Tuning a minibinder against a fungal cullin neddylation protein

The target is the Defective in cullin neddylation protein from Monilinia fructicola: MPLTGSQRSILHQFMQISGASERTGTRILKATGWKLDAACDSFFQANGNSSVQAKETESLTKLFESYRTFSDEVDTVGVDGTMKYFGDDLGINLEGVEFLIPCEIIQVPAIGEMTKSGFVEGWKKLGLDTLPKQKSYIEKALNSLSVDTELFKRVYKHTFICAREKGQKALFIRKCQCILGTAVQQARATMEDCLNELDSVMVGILNTELEQKCEQRFMEPNISIPCEDNGG

The starting minibinder is: GRRRRRRRRRRRRRRFRLSFLRAALRLFRLFREELDKEENSGGEDIQKAKRILEAQIAFIESQIRRVEEELKEEDE

Computed backbone of the complex, before any changes:
Amino acid sequence: MPLTGSQRSILHQFMQISGASERTGTRILKATGWKLDAACDSFFQANGNSSVQAKETESLTKLFESYRTFSDEVDTVGVDGTMKYFGDDLGINLEGVEFLIPCEIIQVPAIGEMTKSGFVEGWKKLGLDTLPKQKSYIEKALNSLSVDTELFKRVYKHTFICAREKGQKALFIRKCQCILGTAVQQARATMEDCLNELDSVMVGILNTELEQKCEQRFMEPNISIPCEDNGG
Amino acid sequence: GRRRRRRRRRRRRRRFRLSFLRAALRLFRLFREELDKEENSGGEDIQKAKRILEAQIAFIESQIRRVEEELKEEDE
């Protein structure tokens, strides 16, 4: 699909004016009938939002990288940087519910680490590319937690995923069976049914979705465990 | 030297996890209390939700005790 000489000339003019790539320029010019003025209007109007997001991406990337240490894995901030970010720079109470809100926004994969993609994309969705903006939002979100049911649901679900360590899924299933006093057969069916009914009954307060790794426990026959029903 | 840095790093990681677990426990207990405020909304569905939440709370409490135990052993 080669461009004509006239089209290529218009494309190069557009690229000079806009800074767009050849692929982007060709797409926009095709959409606007190869009229340079219309393509520029379309690009700068649409790119107003794209330019803002690019600046936010750059700002958030720089912020994330400032927490990395030499020993951190690629695109990951470990425990030291994570503690500095949440405890020192955001200044939040690490034993308070307000700690769980940014953990969910960033989609931390485990306690004591955060990923570049989670950090940048999580805050970018909210347009919060600086520490003061992030801190202000966390305070507002904390005050809204009891009435914003979608926020509460997301925080609740993510928090429990993070509370588990690798390999603890089977232990949780056995603990649930002991606490509920449920026979092995009923425990497998009851857990899935309860999660589905939590969605339908608890709309607005509590909504949990099991990740695939949590649901995998249902495929094993369980050995009954003596129940340790003492406040543990 | 190097052993002392690794021990301090492991201890710091455990303290951070303990803080998170305590925050999680506060959130889950708040949820559990909200379920008690639900007036008789079909009974069985709410009771199932309470049981699941109580199991999650018990799990988090057990994780807290485990981390507290690990921190005690490192202090010795």
């Amino acid at each position: 699909m080669p461009l004509t000489g006239s089209q290529r000339s218009i494309l190069h003019q557009f690229m000079q004016i806009s800074g767009a790539s050849e692929r982007t320029g060709t797409r926009i010019l095709k959409a606007t009938g190869w009229k340079l003025d219309a393509a520029c209007d379309s690009f700068f109007q649409a790119n107003g939002n794209s330019s803002v997001q690019a600046k936010e991406t750059e700002s958030l990337t720089k912020l994330f990288e400032s927490y990395r240490t030499f020993s951190d894995e690629v695109d990951t901030v470990g425990v030291d940087g994570t503690m500095k970010y949440f405890g020192d720079d955001l200044g939040i109470n690490l034993e308070g519910v307000e700690f769980l809100i940014p953990c969910e926004i960033i989609q931390v994969p485990a306690i004591g680490e955060m990923t570049k993609s989670g950090f940048v994309e999580g805050w970018k969705k909210l347009g919060l590319d600086t520490l003061p903006k992030q801190k202000s939002y966390i305070e507002k979100a904390l005050n809204s937690l009891s009435v914003d049911t979608e926020l509460f649901k997301r925080v609740y679900k993510h928090t429990f995923i993070c509370a588990r360590e690798k390999g603890q899924k089977a232990l949780f299933i056995r603990k649930c069976q002991c606490i509920l006093g449920t026979a092995v057969q009923q425990a497998r069916a009851t857990m899935e049914d309860c999660l589905n009914e939590l969605d339908s009954v608890m709309v607005g307060i509590l909504n949990t979705e099991l990740e695939q790794k949590c649901e995998q426990r249902f495929m094993e026959p369980n050995i009954s465990i003596p129940c340790e029903d003492n406040g543990g | 030297g190097r052993r002392r840095r690794r021990r301090r790093r492991r201890r710091r990681r455990r303290r951070f996890r303990l803080s998170f677990l305590r925050a999680a426990l506060r959130l889950f207990r708040l949820f559990r209390e909200e379920l008690d405020k639900e007036e008789n909304s079909g009974g069985e569905d709410i009771q199932k939700a309470k049981r699941i939440l109580e199991a999650q709370i018990a799990f988090i409490e057990s994780q807290i005790r485990r981390v507290e135990e690990e921190l005690k052993e490192e202090d010795e």

Every structure and every effect on binding described here is computed rather than measured.

What does Arg17→Gln + Phe20→Trp + Phe28→Ile do to the binder's first helix? Arg17 forms a salt bridge with target Glu165, Phe20 sits in a pocket that includes target Phe99, Leu100 and Ile111, and Phe28 lies against target Tyr156, Thr159 and Phe160. The model finds this design much less likely to bind than the start, which remains the baseline. It cannot be placed reliably, perhaps because a charge pair and close nonpolar fits are disturbed together.

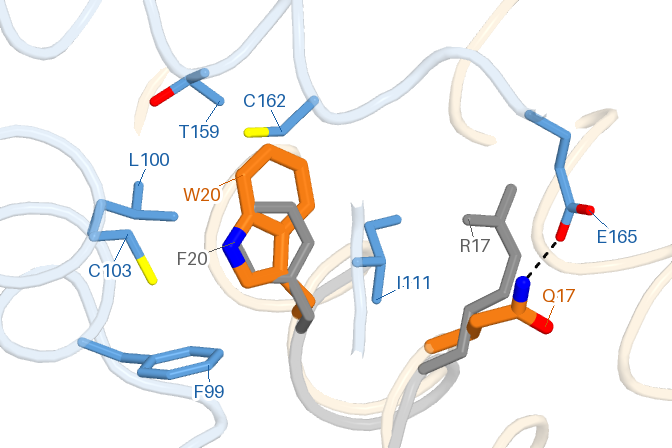
Phe20→Trp and Arg17→Gln near target Phe99, Ile111 and Glu165, with old side chains gray, new ones orange and target residues blue. Throughout, dashed lines are the polar contacts of just the one model drawn; the description keeps to bonds found in a majority of the models.

How about Leu27→Asn + Asp45→Glu + Ala49→Leu? Leu27 touches target Val97, Leu100 and Phe152, while Asp45 and Ala49, on the binder's second helix, only graze the surface. Predicted binding becomes far less likely, and no clear arrangement emerges. A plausible cause is polar asparagine facing a greasy patch.

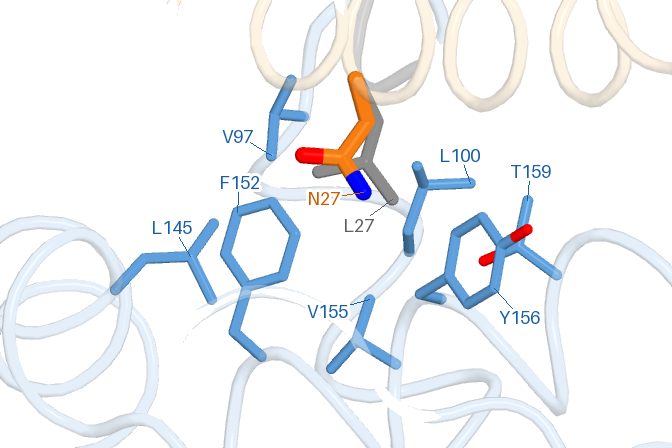
Leu27→Asn, overlaid on the earlier pose, beside target Val97, Leu100 and Phe152.

What happens when side chains shrink, with Phe31→Val + Ile52→Val? Phe31 rests on target Phe152 and Tyr156, and Ile52 on target Cys194 and Leu198. By the model, this design is less likely to bind. The binder shifts, its Val31 just skims target Phe152, and its Val52 has no stable partner. Valine seems too short to reach these surfaces.

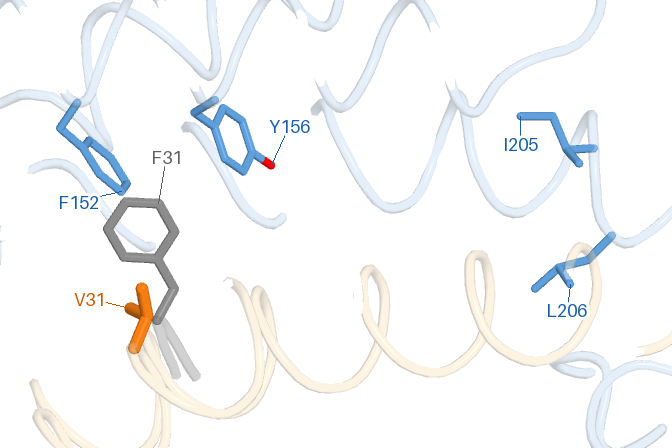
Phe31→Val beside target Phe152 and Tyr156.

What about Phe20→Met + Leu27→Trp + Ala58→Tyr? The binder's Phe20 and Leu27 occupy nonpolar sites that share target Leu100, and its Ala58 brushes target Lys175. Modelled binding is much less likely, with no dependable placement. Methionine may fill the pocket poorly, or the larger rings may crowd their surroundings.

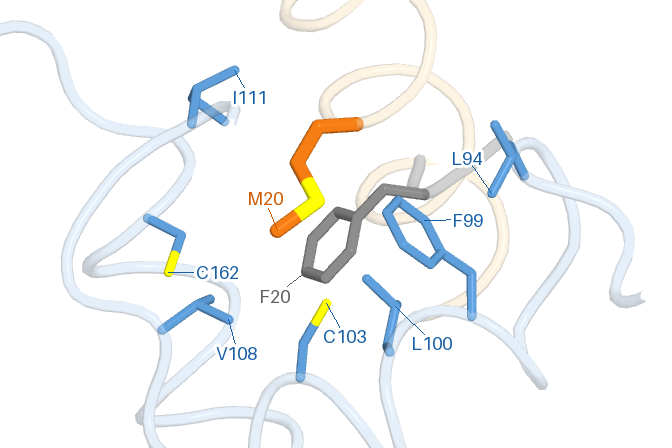
Phe20→Met among target Phe99, Leu100, Cys103 and Ile111.

Does removing negative charge with Glu34→Arg + Glu38→Ala matter? On the first helix, Glu34 has no lasting partner and Glu38 leans on target Ile205. This design is more likely to bind, by the model, and becomes the baseline. In a shifted pose, Arg34 forms a salt bridge with target Glu209, while Ala38 loses contact and binder Arg66 gives up its bridge to target Glu165. Better charge matching near Glu209 is a reasonable explanation, though either mutation could contribute.

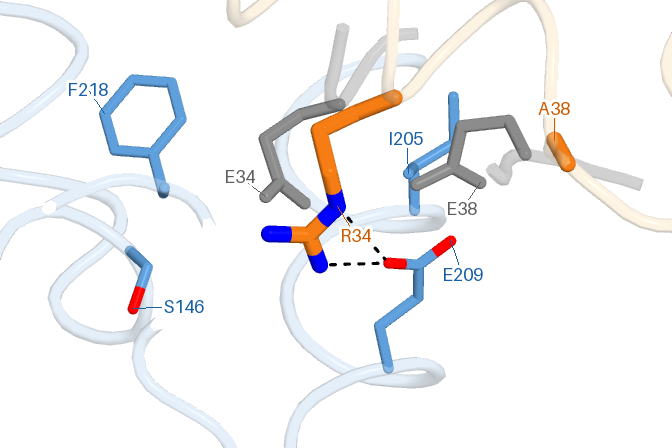
Glu34→Arg and Glu38→Ala near target Ser146, Ile205 and Glu209.

With those carried forward, what does Ala23→Tyr + Leu35→Lys do? Ala23 sits close to target Glu95, Gly96 and Leu100, and Leu35 touches target Ile205. The predicted chance of binding drops sharply, and the binder's position becomes uncertain. There is probably no room for tyrosine against the target loop, and lysine brings charge to a nonpolar contact.

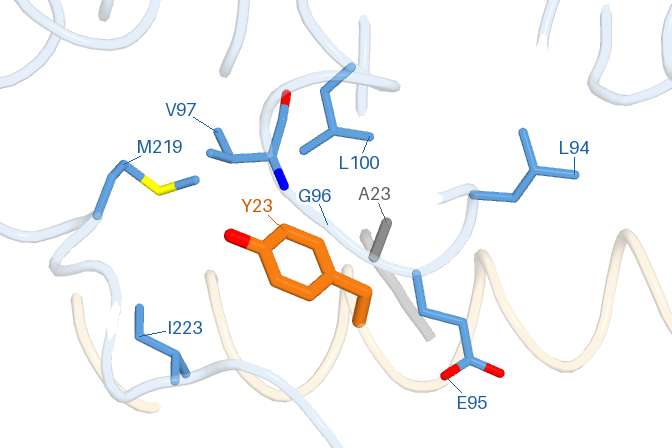
Ala23→Tyr beside target Glu95, Gly96 and Leu100.

How does Arg12→Pro + Phe31→Tyr fare? Arg12 pairs with target Asp80 and touches target Met83, while Phe31 now meets target Phe152 and Met202. The model rates binding about equally likely, so the baseline stays. Pro12 loses the salt bridge, and Tyr31 keeps its neighbours and adds target Tyr156. The effects may be small, or they may cancel.

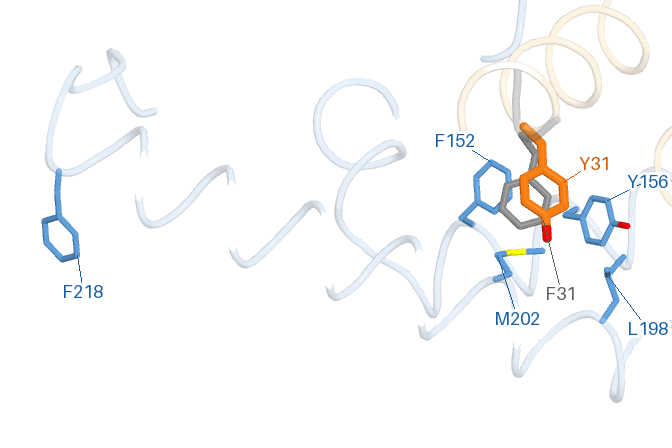
Phe31→Tyr among target Phe152, Tyr156 and Met202.

What comes of Phe31→Arg + Ala49→Leu + Ile52→Phe? Phe31 contacts target Phe152 and Met202, Ala49 target Val201, and Ile52 target Cys194, Glu197 and Leu198. Binding is predicted to be less likely. Arg31 gains a salt bridge to target Asp199 and both other new side chains reach target Met202, but the binder moves, and its Phe59 and Ile60 leave target Phe160. The added bulk may be unseating the second helix.

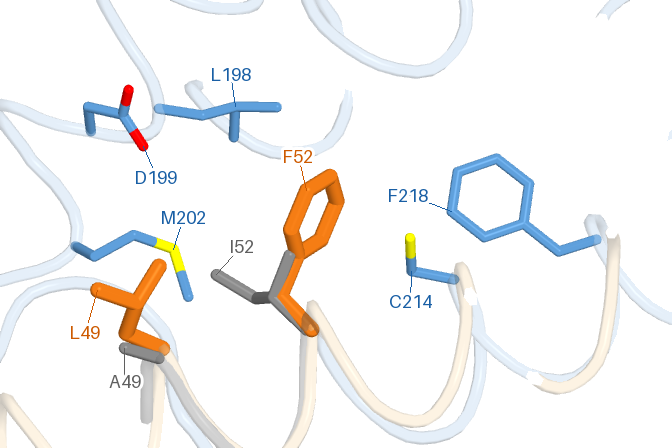
Ile52→Phe and Ala49→Leu near target Leu198 and Met202, with the old binder overlaid on the new pose.

And Phe20→Glu + Ala23→Val? Phe20 fills the pocket around target Phe99 and Ile111, with Ala23 a turn away beside target Gly96. The model judges binding far less likely and settles on no convincing complex. Burying a carboxylate is generally costly, and branched valine may be too wide for alanine's spot.

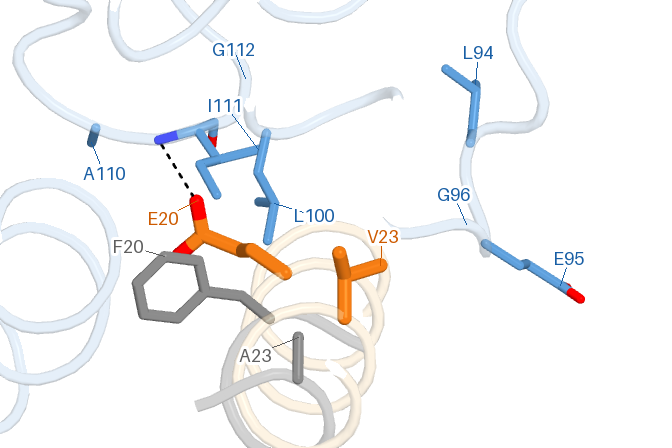
Phe20→Glu and Ala23→Val near target Gly96, Leu100 and Ile111.

What is the effect of Arg29→Ser + Arg34→His + Lys48→Arg? Arg29 has no regular contact, Arg34 pairs with target Glu209, and Lys48 touches target Glu197. The computed likelihood of binding hardly moves, and the baseline is kept. His34 hydrogen-bonds to target Glu209 and touches target Leu206, while Arg48 forms a salt bridge with target Glu197. A hydrogen bond donor may therefore suffice at position 34, unless the new bridge offsets a loss.

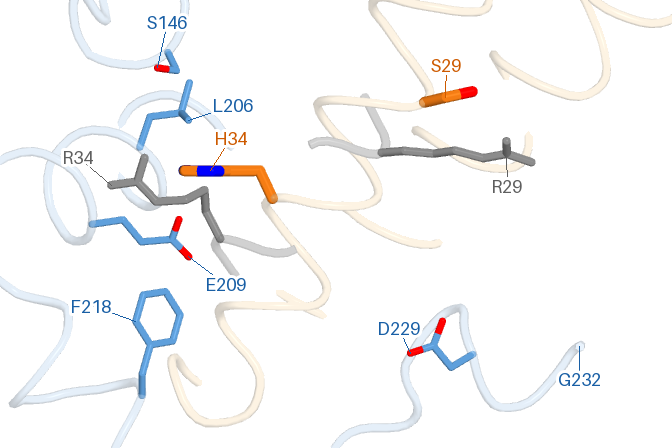
Arg34→His and Arg29→Ser with target Ser146, Leu206 and Glu209.

Where does Arg12→Tyr + Leu27→Ala + Arg34→Tyr lead? The arginines pair with target Asp80 and Glu209, and Leu27 covers target Val97, Leu100 and Phe152. This design is much less likely to bind, according to the model, which cannot position it with confidence. Losing those salt bridges while hollowing out a nonpolar contact probably removes too much at once.

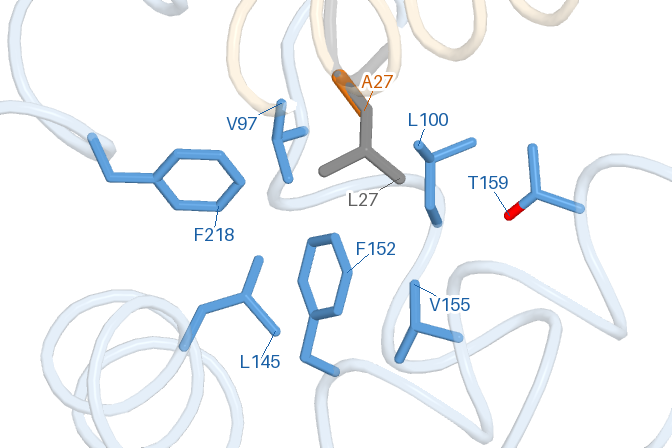
Leu27→Ala, overlaid on the earlier pose, near target Val97, Leu100 and Phe152.

What does the model make of Phe20→Trp + Leu53→Phe + Glu61→Asp? In the binder, Phe20 holds its pocket, Leu53 lightly meets target Tyr156, and Glu61 has no consistent partner. Predicted binding is far less likely. Trp20 keeps most pocket contacts but loses target Cys103, and Phe53 reaches target Tyr156 and Leu198. Meanwhile, binder Arg17 loses its hydrogen bond to the backbone of target Ala163, and binder Leu21 loses contact with that residue too. Tryptophan may wedge the helix outward, although it is never tested alone.

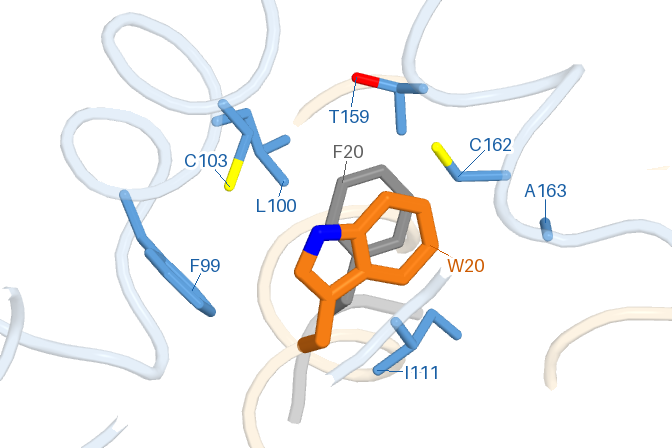
Phe20→Trp among target Phe99, Cys103, Ile111 and Ala163.

What changes with Phe16→Met + Leu27→Phe + Phe31→Tyr? Phe16 spans a patch including target Val79, Met83 and Phe99, Leu27 touches target Val97, Leu100 and Phe152, and Phe31 touches target Phe152 and Met202. The model finds binding more likely, making this the new baseline. Met16 covers a smaller area, Phe27 extends to target Leu145, Val155 and Tyr156, and Tyr31 also gains target Tyr156. As the pose adjusts, binder Arg13 pairs with target Glu113. Fuller aromatic packing and a flexible methionine may together seat the helix better, but no single mutation can take the credit.

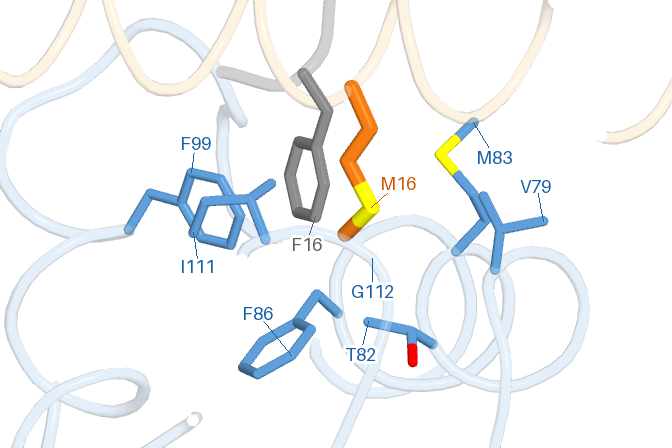
Phe16→Met among target Thr82, Met83, Phe99 and Ile111.

From there, how does Arg26→Tyr + Leu35→Asn + Ile52→Tyr do? Arg26 lies against target Val97, Leu35 against target Ile205, and Ile52 now among target Cys176, Ile179 and Leu198. The modelled likelihood of binding falls. Tyr26 keeps its contact, Asn35 loses its own, and Tyr52 meets target Phe160 and Leu198 as binder Phe28 loses Phe160. The new ring at 52 may compete with existing packing, and asparagine is a poor partner for isoleucine.

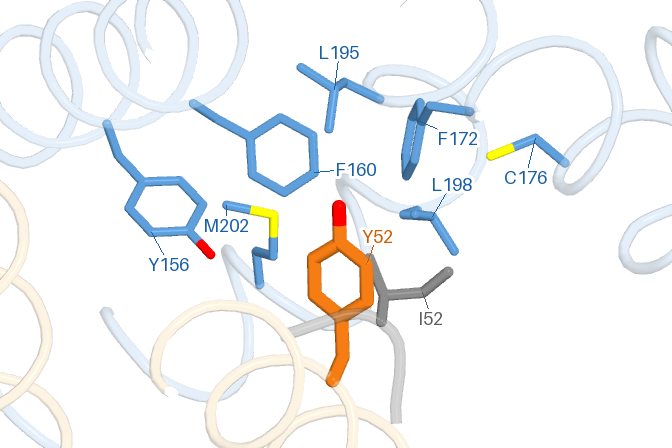
Ile52→Tyr near target Phe160, Cys176 and Leu198.

Does Arg9→Lys + Arg13→Tyr + Ala49→Leu make a difference? Arg9 touches target Val79 and Asp80, Arg13 bonds to target Glu113 and the Ile111 backbone, and Ala49 skims target Leu198 and Val201. Predicted binding is about as likely as before, so the baseline stands. Lys9 hydrogen-bonds to target Ser71, Tyr13 does so to target Glu165, and Leu49 reaches target Cys194. These gains may balance the lost contacts and the approach of binder Asp45 to the similarly charged target Glu197.

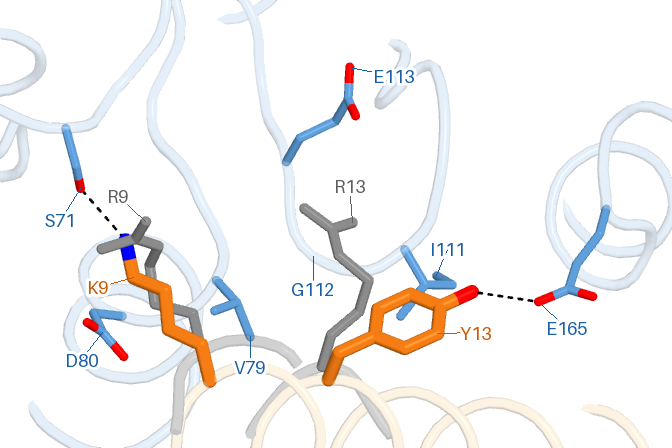
Arg13→Tyr and Arg9→Lys near target Ser71, Val79, Glu113 and Glu165.

What follows from Phe27→Leu + Lys37→Arg + Glu39→Lys? Phe27 stretches from target Val97 to Tyr156, Lys37 grazes target Cys227, and Glu39 lacks a stable partner. The model sees little change in the chance of binding, and the baseline is retained. Leu27 keeps target Val97, Leu100 and Phe152 but gives up the ring's further reach, while the other new residues make little or no contact. This suggests that Phe27 alone does not explain the earlier gain.

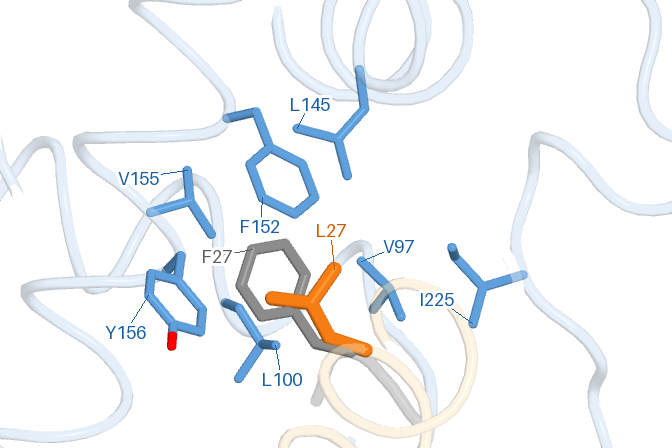
Phe27→Leu among target Val97, Leu100, Leu145 and Phe152.

The best design carries Phe16→Met + Leu27→Phe + Phe31→Tyr + Glu34→Arg + Glu38→Ala. By the model, it is much more likely to bind than the start, and its interface is predicted with confidence.

Its sequence is: GRRRRRRRRRRRRRRMRLSFLRAALRFFRLYRERLDKAENSGGEDIQKAKRILEAQIAFIESQIRRVEEELKEEDE

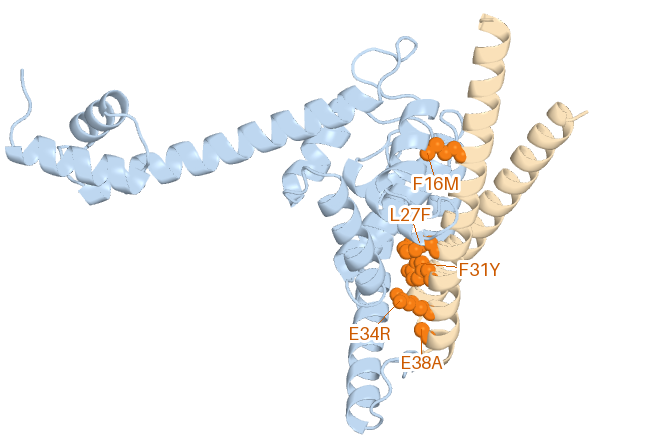
The final complex, with the target pale blue, the binder pale orange and side chains that differ from the start as orange spheres.

For this target, the predictions favor a first helix with a closely fitted nonpolar face. On the binder, that means phenylalanine at 20, small alanine at 23, leucine or phenylalanine at 27, aromatic rings at 28 and 31, and methionine or phenylalanine at 16. Leu35 extends this face to target Ile205. On the second helix, they favor medium-sized Ile52, with Gln56 hydrogen-bonding to target Tyr156 and Phe59 against target Phe160. Around this core, binder arginines at 12, 13, 17, 22 and 34 meet target Asp80, Glu113, Glu165, Glu95 and Glu209 respectively, though 12, 13 and 34 tolerate some substitution.

The predictions disfavor designs that replace Phe20, enlarge Ala23, put a tiny, polar or oversized residue at 27, remove the ring at 31, make 35 polar, or use valine or an aromatic at 52. Because the mutations always come in groups, these are patterns across designs rather than isolated effects.